Student: The target is a YlbF family regulator from a Gemmatimonadota bacterium, and the binder is a nanobody.
Target: MSALLNMAKDLGGALARTDEYQALRRAIRAADEDEDLTRLRQEMDGLEGRVSEALRAGQEPEEALAEQYNDTFGRLQTNASYQRLVAAQSNFDKVLMRVNETITRGLEEGGESRIILPS
Starting nanobody, numbered straight along the chain: EVQLVESGGGLVQPGGSLRLSCAASGRISGILAMGWFRQAPGKGRELVASIYSGLNDTYYPDSVEGRFTISRDNAKRMVYLQMNSLRAEDTAVYYCAARYSPYGLGRYDYWGQGTQVTVSS

Modelled complex:
């Protein structure tokens, strides 16, 4: 058990050293420091609150609210810090998918027979 | 929190088409990515399409590339999966899922209850 957990921690350390993870960390920091993005997120929170109020009252949101929501969401999605953040997340997710695929191969090979493979 | 509800599943002949819909509600502005997964009997869940918020960046595995298209309508809070040239092996329960957290090791945080797609002659 502890040997397996140590291997998992070593894998986490290796993931943290990837260019993709480091770019993701920088993108998160840049997004946190972007005051325009922070304002847009706060506006979206307010708009989502108003949408939630209408839905709890059994009503559809008014057309003007829906338009304001879509306009503000569009501005959020075109913010440069936001776009870099989502792109960095996409790139790191690809790394994670490759790691998961490799673990799956290991499970399949370990379940059949022990084979020593060159790395 | 986000709630997801799938619809559009059904019975279809091989070679046919079907469009799945996913209605999202709650705090959807925090969603980083939306995905469609499928689970055939006795198998694990398989990602078949994903789309990232604010980007045209999409992903499809080889098994569905060229046949499935994910799209979104932000105004309606809808995500769609257009499935063309359906095959018997596409038979599965299809789930809509949302990724909310940037640190969740790529895991999708919220899941719908699924919609059955059956491809049979």
């Amino acid at each position: 058990m502890s040997a397996l957990l140590n291997m998992a921690k070593d894998l986490g350390g290796a993931l943290a050293r990837t260019d993709e993870y480091q770019a993701l960390r920088r993108a998160i920091r840049a997004a946190d420091e972007d005051e325009d993005l922070t304002r847009l997120r706060q506006e979206m929170d307010g708009l989502e609150g108003r949408v939630s109020e209408a839905l709890r009252a059994g009503q559809e949101p008014e057309e003007a609210l829906a338009e304001q929501y879509n306009d503000t969401f569009g501005r959020l999605q075109t913010n440069a810090s936001y776009q870099r953040l989502v792109a960095a997340q996409s790139n790191f997710d690809k790394v994670l998918m490759r790691v998961n695929e490799t673990i799956t191969r290991g499970l399949e090979e370990g379940g059949e027979s022990r084979i020593i493979l060159p790395s | 929190e986000v709630q997801l509800v799938e619809s559009g599943g059904g019975l279809v002949q091989p070679g046919g088409s079907l469009r799945l819909s996913c209605a999202a509600s709650g705090r959807i502005s925090g969603i980083l990515a939306m995905g469609w997964f499928r689970q055939a009997p006795g198998k694990g869940r398989e990602l078949v399409a994903s789309i990232y918020s604010g980007l045209n960046d999409t992903y499809y595995p080889d098994s569905v590339e060229g046949r499935f298209t994910i799209s979104r309508d932000n105004a309606k809070r809808m995500v769609y999966l257009q499935m063309n040239s359906l095959r018997a092996e596409d038979t599965a329960v299809y789930y809509c899922a949302a990724r909310y957290s940037p640190y969740g090791l790529g895991r999708y945080d919220y899941w719908g209850q699924g919609t059955q797609v059956t491809v049979s002659s």
Structures and outcomes alike are computed: a structure prediction model's interface score, not a laboratory assay, decides how each edit is judged. The first candidate is Y103N, in CDR3, where the binder's Tyr103 packs against the target's Ile28. Suppose I say this edit would impair recognition of the target. True?

Tutor: Not true; recognition is predicted to improve, so Y103N joins the parent sequence. Asn103 leaves Ile28, and its backbone now hydrogen-bonds to the target's Gln89. Nearby, the binder's Leu32 packs on Val86 and Gln89, and its Pro102 on Leu85. A smaller side chain may let this loop sit closer.

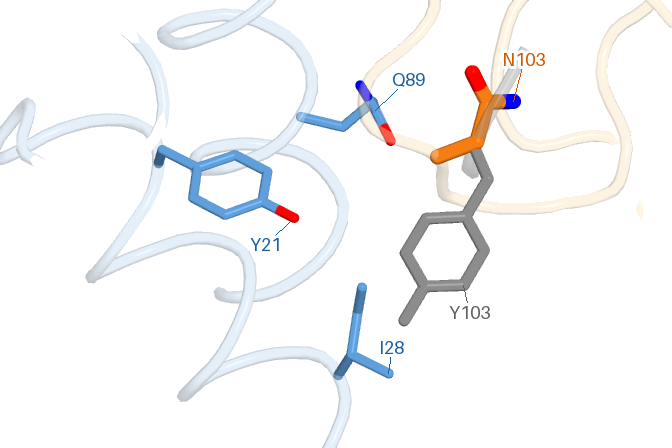
Y103N, with the old side chain in gray, the new one in orange, and the target's Tyr21, Ile28 and Gln89 in blue. Here and below, any dashes link polar atoms that lie close in one sampled model; some don't hold up in repeat predictions, and the text doesn't count them.

Student: Next is S29T, in CDR1. The binder's Ser29 packs on the target's Met44 and Phe73 and hydrogen-bonds to Glu48 through both backbone and side chain. Is this variant better, worse, or the same as the parent sequence for binding the target?

Tutor: Worse, by the prediction, so Ser29 stays. Thr29 keeps all of those contacts and adds packing on Glu48, but the binder's Ser53 loses its hydrogen bond to Gln77. The extra methyl group is perhaps slightly too big for a snug spot.

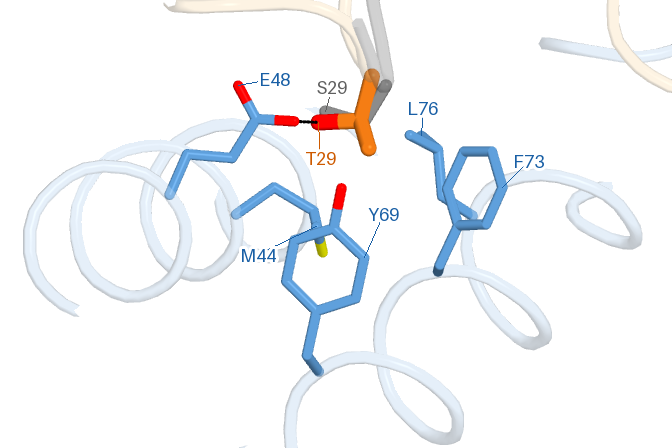
S29T beside the target's Met44, Glu48, Tyr69, Phe73 and Leu76.

Student: Now three edits at once: S29Y/R99Y/G106Y. Ser29 has the contacts just described. In CDR3, Arg99 packs on the target's Gln89 and forms a salt bridge with Asp93, while Gly106 only grazes Asp93 and Leu96. Is the set tolerated without loss of affinity?

Tutor: No, a large loss of affinity is predicted, and the parent sequence is unchanged. The model gives no pose reliable enough to read new contacts from. Three bulky aromatics arrive and Arg99's positive charge goes, either of which could hurt, but the blame can't be divided among the edits.

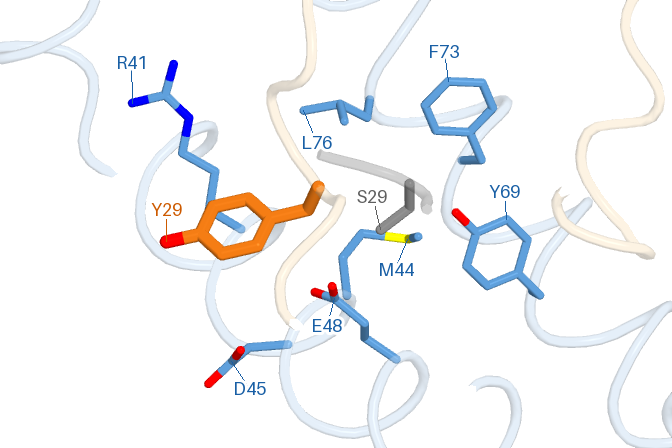
S29Y, one edit of the three, near the target's Arg41, Met44, Asp45, Glu48, Tyr69, Phe73 and Leu76.

Student: G54K is in CDR2. The binder's Gly54 has only a glancing contact with the target's Gln77. Does the edit make this a weaker binder?

Tutor: Yes, weaker, according to the model, so Gly54 stays. Lys54 does pack on the target's Gln83. Elsewhere, the binder's Leu32 gains Tyr82 but gives up Gln89, and its Leu55 gives up Val86. A long, charged side chain probably suits this largely uncharged patch poorly.

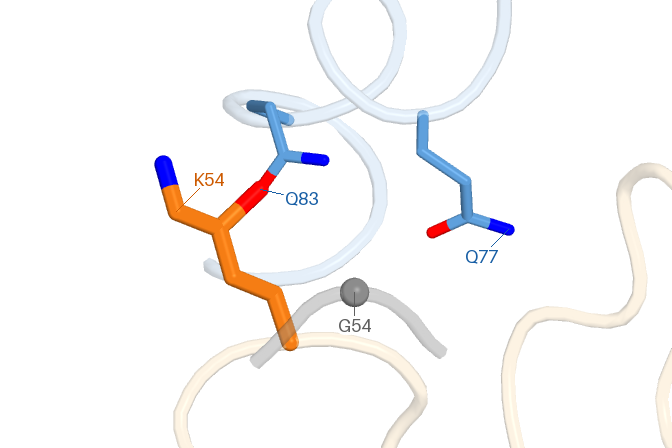
G54K beside the target's Gln77 and Gln83.

Student: Then Y100V, in CDR3. The binder's Tyr100 has no steady contact with the target. With valine there, would the binder hold onto the target more firmly?

Tutor: Yes, more firmly, as far as the prediction goes, and Y100V is carried forward. The contacts don't explain it: Val100 doesn't touch the target steadily either, and Leu32 even loses its packing on Val86 and Gln89.

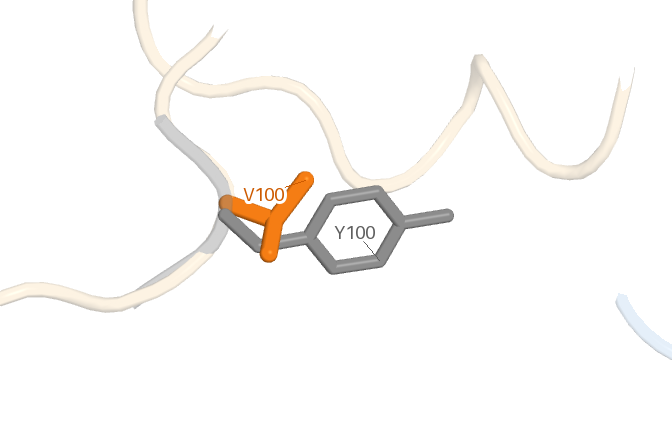
Y100V, where no target residue is close enough to be drawn.

Student: Back to CDR1 with S29K. Ser29 still packs on the target's Met44 and Phe73 and bonds twice to Glu48. Acidic Asp45 and Glu48 are close by. Would it be true to say that lysine impairs recognition?

Tutor: True, recognition is predicted to be badly impaired, and Ser29 stays. Lys29 packs on Asp45 and keeps the backbone hydrogen bond to Glu48, but the side-chain bond to Glu48 and the packing on Met44 and Phe73 are gone. So is Ser53's hydrogen bond to Gln77. Nearby acids don't seem to make up for putting a long side chain where a small one fits.

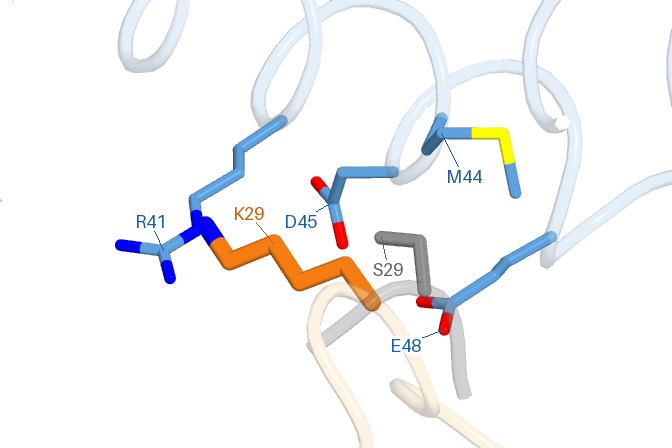
S29K, with the old binder laid onto the new pose, near the target's Arg41, Met44, Asp45 and Glu48.

Student: The next candidate is G30R/G54P/N103G/G106L. In the binder, Gly30 touches nothing steadily, Gly54 grazes the target's Gln77, Asn103 has its backbone hydrogen bond to Gln89, and Gly106 grazes Asp93 and Leu96. Better, worse, or the same as the parent sequence?

Tutor: Better, the model predicts, and all four edits are carried forward. Arg30 forms a salt bridge with the target's Asp45 and packs on Arg41, though that puts two positive charges close together. Pro54 packs on Gln77, Tyr82 and Val86, and Leu106 on Asp93 and Met97. Gly103 keeps the backbone bond to Gln89. Two contacts vanish: Ser53's hydrogen bond to Tyr82 and Asp57's salt bridge with Lys94. Added nonpolar surface may help, but no single edit can claim the gain.

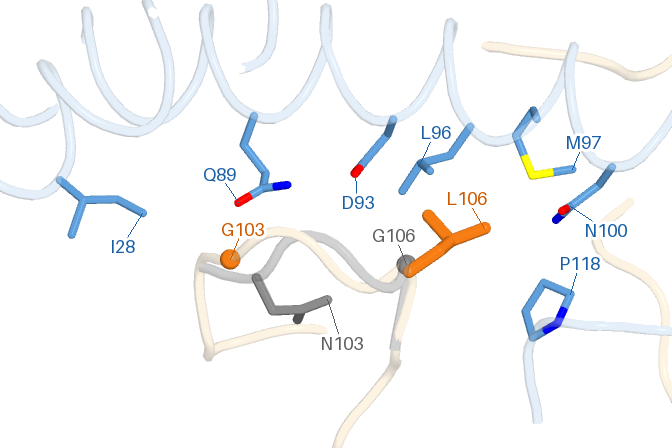
N103G and G106L, two of the four edits, near the target's Ile28, Gln89, Asp93, Leu96, Met97, Asn100 and Pro118.

Student: Now Y52A/S53T/L105F. The binder's Tyr52, in CDR2, packs on the target's Val86, Gln89, Ser90 and Asp93 and hydrogen-bonds to Asp93. Ser53 hydrogen-bonds to Gln77, and Leu105, in CDR3, grazes Leu96. Is the set tolerated without loss of affinity?

Tutor: No, some affinity is predicted to be lost, so none of the three is kept. Ala52 merely brushes Val86 and Ser90, Thr53 has no hydrogen bond, and Phe105 still only grazes Leu96. Asp57 regains its salt bridge with Lys94, without rescuing the candidate. Losing the large aromatic side chain at 52 is a likely cause, though the edits came together.

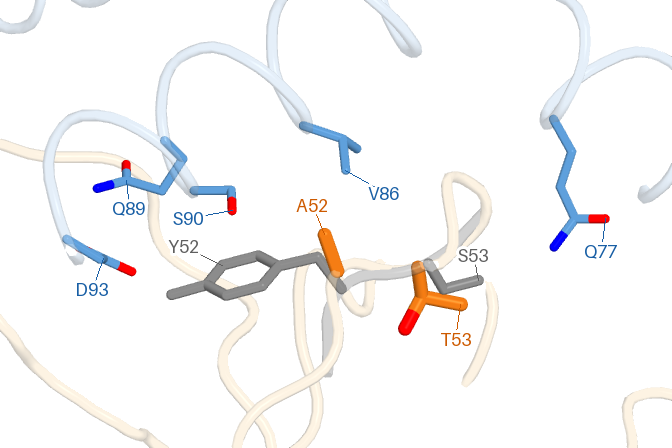
Y52A and S53T beside the target's Gln77, Val86, Gln89, Ser90 and Asp93.

Student: G103L is a single edit in CDR3. The binder's Gly103 offers only its backbone hydrogen bond to the target's Gln89. Does leucine make this a weaker binder?

Tutor: Yes, weaker, by the prediction, and Gly103 stays. That's instructive, because Leu103 keeps the bond to Gln89 and also packs on Tyr21, Leu24, Arg25 and Ile28. Pro102 meanwhile loses Leu85. More contact isn't automatically better; bulk at 103 seems unwelcome, which also fits the gain when Tyr103 was replaced.

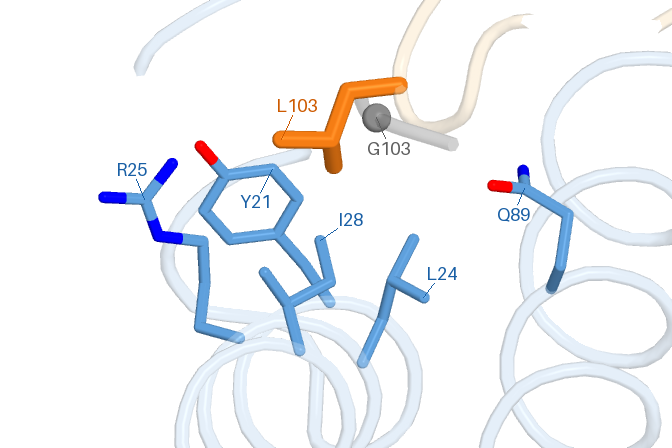
G103L near the target's Tyr21, Leu24, Arg25, Ile28 and Gln89.

Student: Next, I28L/L32M/L106F. The binder's Ile28 makes a backbone hydrogen bond to the target's Glu48, Leu32 grazes Tyr82, Val86 and Gln89, and Leu106 packs on Asp93 and Met97. With these edits, would the binder hold on more firmly?

Tutor: No, about as firmly as before, the model expects, so the parent sequence stands. Leu28 keeps the backbone bond, Met32 packs on Leu85, Val86 and Gln89, and Phe106 packs on the same two residues as Leu106. Ser53 loses its bond to Gln77. Each swap trades one nonpolar side chain for another, which may be why so little changes.

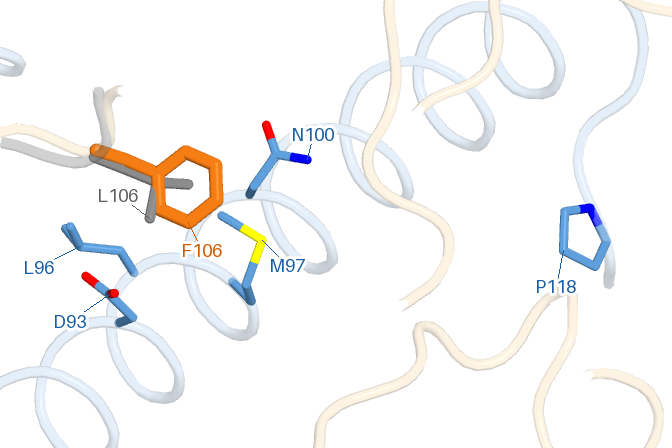
L106F, one edit of the three, beside the target's Asp93, Leu96, Met97, Asn100 and Pro118.

Student: Then M34V/S53Q/L55G. The binder's Met34 has no steady target contact, Ser53 hydrogen-bonds to the target's Gln77, and Leu55 packs on Gln83 and Ala87. Would this set impair recognition?

Tutor: It wouldn't; recognition is predicted to improve, and all three edits enter the parent sequence. Gln53 packs on Gln77 in place of the hydrogen bond, while Val34 and Gly55 make no steady contact. Pro54 now also packs on Gln83, and Leu106 on Leu96, though Ile31 loses a backbone bond to Tyr82. Gly55 may give its neighbors room, but the edits can't be separated.

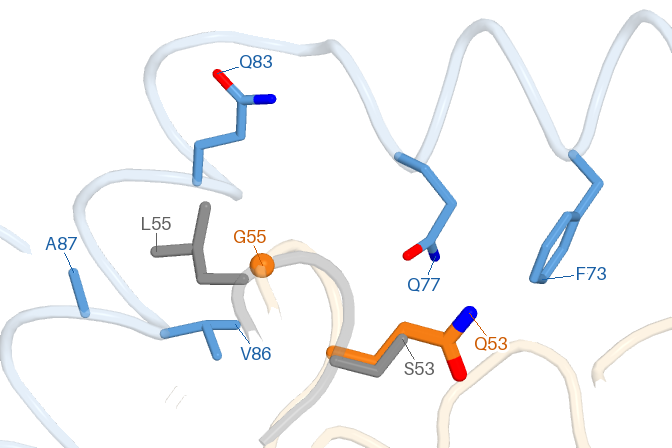
S53Q and L55G near the target's Phe73, Gln77, Gln83, Val86 and Ala87.

Student: R99W is a single edit. The binder's Arg99 packs on the target's Gln89 and forms a salt bridge with Asp93. Is tryptophan better, worse, or the same?

Tutor: Much worse, in the model's estimate, and Arg99 stays. Trp99 packs on both Gln89 and Asp93, so contact remains, but the salt bridge is gone. Asp93 most likely wants a positive charge opposite it, which tryptophan can't supply.

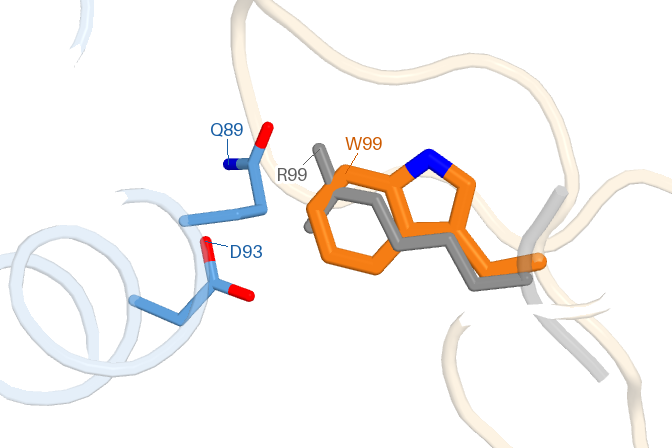
R99W beside the target's Gln89 and Asp93.

Student: What about G104P, also in CDR3? The binder's Gly104 grazes the target's Tyr21, Leu24, Phe92 and Leu96. Is the edit tolerated without loss of affinity?

Tutor: Yes, tolerated, with predicted affinity about unchanged, so glycine remains in the parent sequence. Pro104 grazes the same four residues, and an unchanged set of light contacts fits an unchanged outcome.

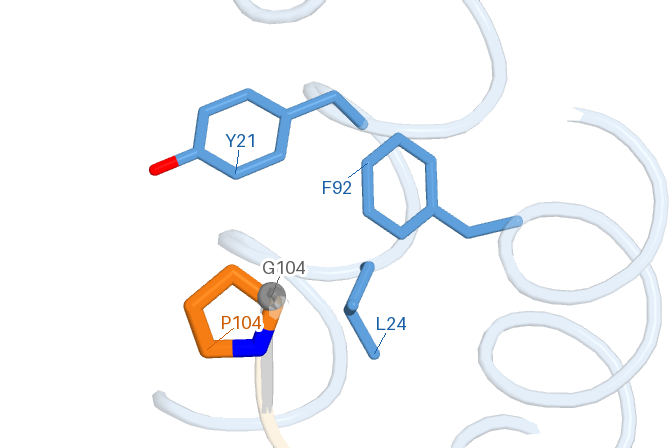
G104P near the target's Tyr21, Leu24 and Phe92.

Student: The next set is P54K/T58L/R99Q. The binder's Pro54 packs on the target's Gln77, Tyr82, Gln83 and Val86, Thr58 grazes Lys94, and Arg99 has its salt bridge with Asp93. Does this make a weaker binder?

Tutor: Yes, far weaker, by the prediction, and nothing is kept. Lys54 holds only Gln83 and Val86, Leu58 touches nothing steadily, and Gln99 has a hydrogen bond to Asp93 but no charge to pair with it. In CDR1, Ile28 and Ser29 lose their bonds to Glu48. The missing charge at 99 probably matters, but the shares can't be divided.

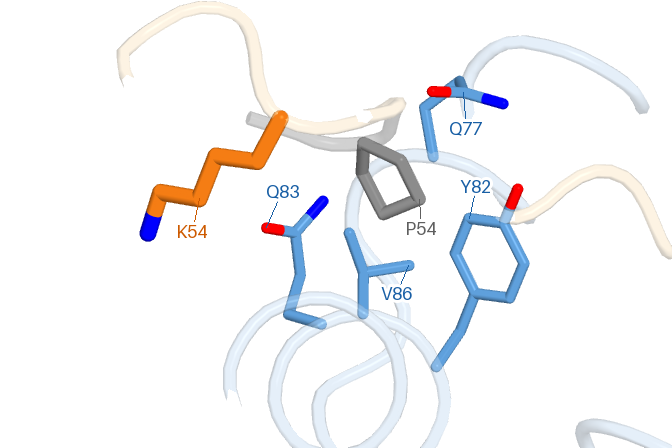
P54K, one edit of the three, near the target's Gln77, Tyr82, Gln83 and Val86.

Student: R30K keeps the positive charge. The binder's Arg30 packs on the target's Arg41 and forms a salt bridge with Asp45. With lysine, would the binder hold on more firmly?

Tutor: No, about as firmly as before, the model predicts, and Arg30 stays. Lys30 merely grazes Tyr82, so the salt bridge appears to add little overall. Perhaps its benefit was offset by having Arg41's like charge so close.

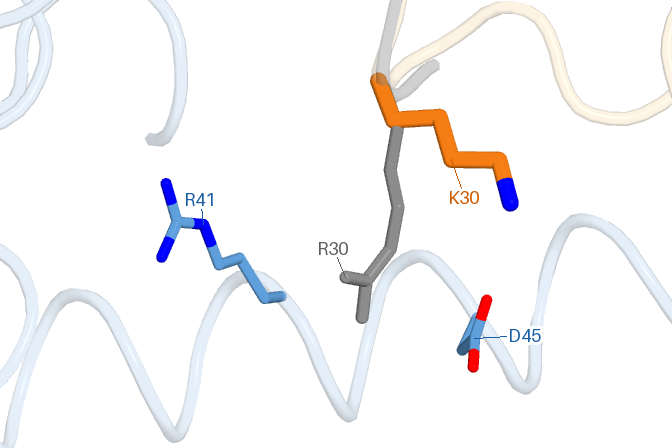
R30K beside the target's Arg41 and Asp45.

Student: Now L32D/Y52Q/P54T/L106M. The binder's Leu32 grazes the target's Tyr82, Val86 and Gln89; Tyr52 packs on Val86, Gln89, Ser90 and Asp93 and bonds to Asp93; Pro54 packs around Tyr82; and Leu106 packs on Asp93, Leu96 and Met97. Is it true that recognition would be impaired?

Tutor: True, and severely, according to the prediction; the parent sequence holds. No pose is dependable enough to describe new contacts. A negative charge at 32 and the loss of the aromatic at 52 are both plausible causes, but nothing here separates them.

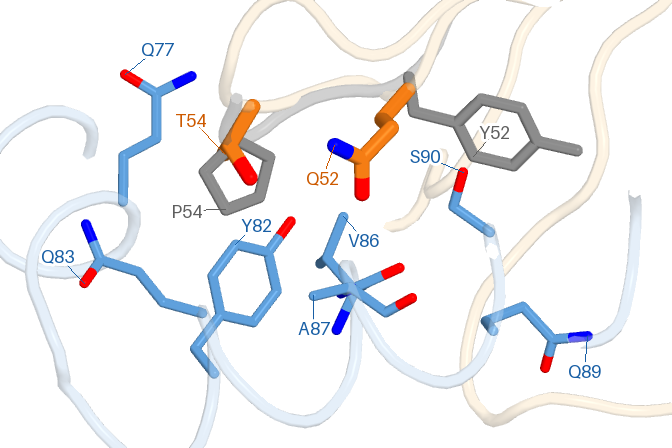
Y52Q and P54T near the target's Gln77, Tyr82, Gln83, Val86, Ala87, Gln89 and Ser90.

Student: The next candidate is R30K/D57T/L105P. Arg30 is as before, the binder's Asp57 packs on and hydrogen-bonds to the target's Ser90, and Leu105 grazes Leu96. Better, worse, or the same?

Tutor: About the same, the model says, so the set isn't adopted. Lys30 grazes Tyr82, Thr57 only grazes Ser90, and Pro105 still grazes Leu96. The Asp57 bond seems dispensable, at least in this combination.

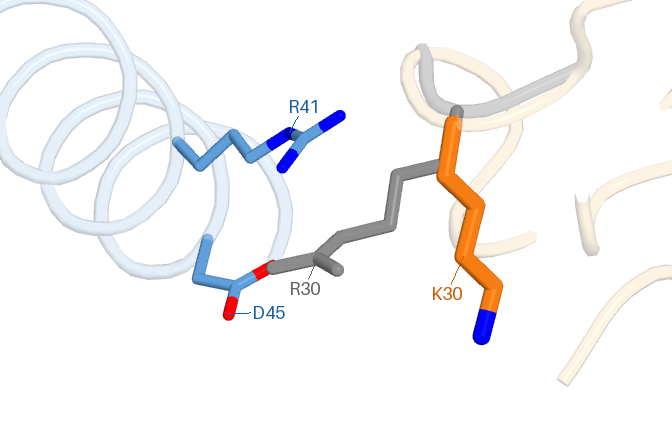
R30K, one edit of the three, with the target's Arg41 and Asp45.

Student: Then I28T/R30Y/R99M/G104N. The binder's Ile28 has its backbone bond to the target's Glu48, Arg30 pairs with Asp45, Arg99 pairs with Asp93, and Gly104 makes only light contacts. Is the set tolerated?

Tutor: No, a loss of affinity is predicted, and the parent sequence stays. Tyr30 does well on paper, with hydrogen bonds to Asp45 and to Arg41's backbone. But Thr28 loses the bond to Glu48, Met99 packs on Gln89 with no salt bridge, and Asn104 just grazes Gln89. The lost charge at 99 is a reasonable suspect, not a proven one.

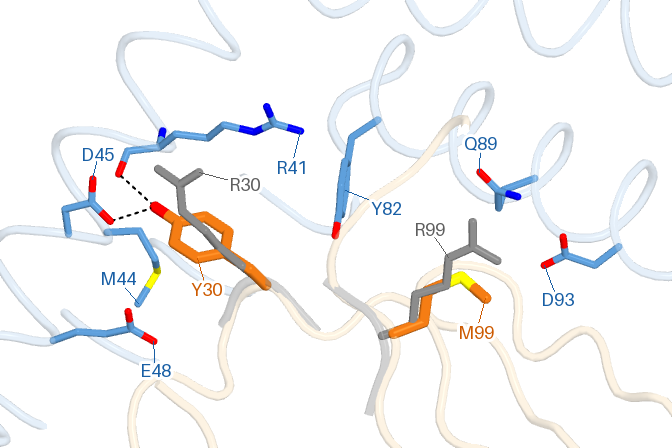
R30Y and R99M near the target's Arg41, Met44, Asp45, Glu48, Tyr82, Gln89 and Asp93.

Student: And Y52N/D57E/P102N/G104S? The binder's Tyr52 and Asp57 have the contacts already described, Pro102 packs on the target's Ile28 and Leu85, and Gly104 grazes its four residues. Does this make a weaker binder?

Tutor: Yes, much weaker, by the model's reckoning, and none of it is kept. Asn52 hydrogen-bonds to Ser90 but loses Tyr52's packing and its bond to Asp93. Glu57 gains a salt bridge with Lys94, and Asn102 still packs on Ile28 and Leu85. Pro54 also loses Gln77 and Tyr82. A small polar side chain probably can't fill tyrosine's place at 52, though four edits changed together.

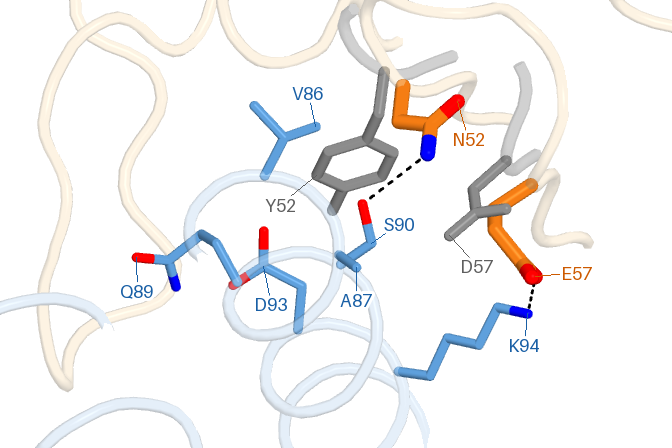
Y52N and D57E beside the target's Val86, Ala87, Gln89, Ser90, Asp93 and Lys94.

Student: So which sequence ends up best?

Tutor: The one completed by M34V/S53Q/L55G, which also carries Y100V, G30R, G54P, G106L and glycine at 103. It is predicted to bind far better than the start.
Best design: EVQLVESGGGLVQPGGSLRLSCAASGRISRILAVGWFRQAPGKGRELVASIYQPGNDTYYPDSVEGRFTISRDNAKRMVYLQMNSLRAEDTAVYYCAARVSPGGLLRYDYWGQGTQVTVSS

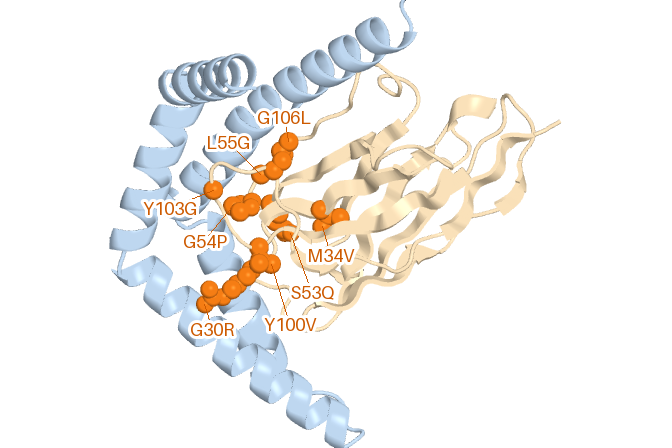
The whole final complex, with the target in pale blue, the binder in pale orange, and side chains that differ from the start as orange spheres.

Student: What does this target want from a binder?

Tutor: The predictions favor a small serine at 29, beside the target's Met44, Glu48 and Phe73; threonine alone is worse and lysine far worse. They favor a positive charge at 99, facing Asp93: tryptophan alone costs a lot, and tyrosine, glutamine and methionine all appear in losing sets. Tyrosine at 52 looks valuable too, since alanine, glutamine and asparagine each came with a loss, though always alongside other edits.

At 103, keep the side chain small and let the backbone reach Gln89; tyrosine and leucine both do worse there. At 54, compact, nonpolar proline belongs to a winning set, while lysine fares poorly on its own and in company. At 106, leucine arrived with a gain and phenylalanine sat in a neutral set, so a nonpolar side chain seems suitable, with less certainty.

Other positions are more forgiving: lysine replaces arginine at 30, and proline replaces glycine at 104, with little predicted change. Above all, avoid bulk at 29 and 103, avoid giving up the charge at 99, and don't assume that more contacts mean a better binder.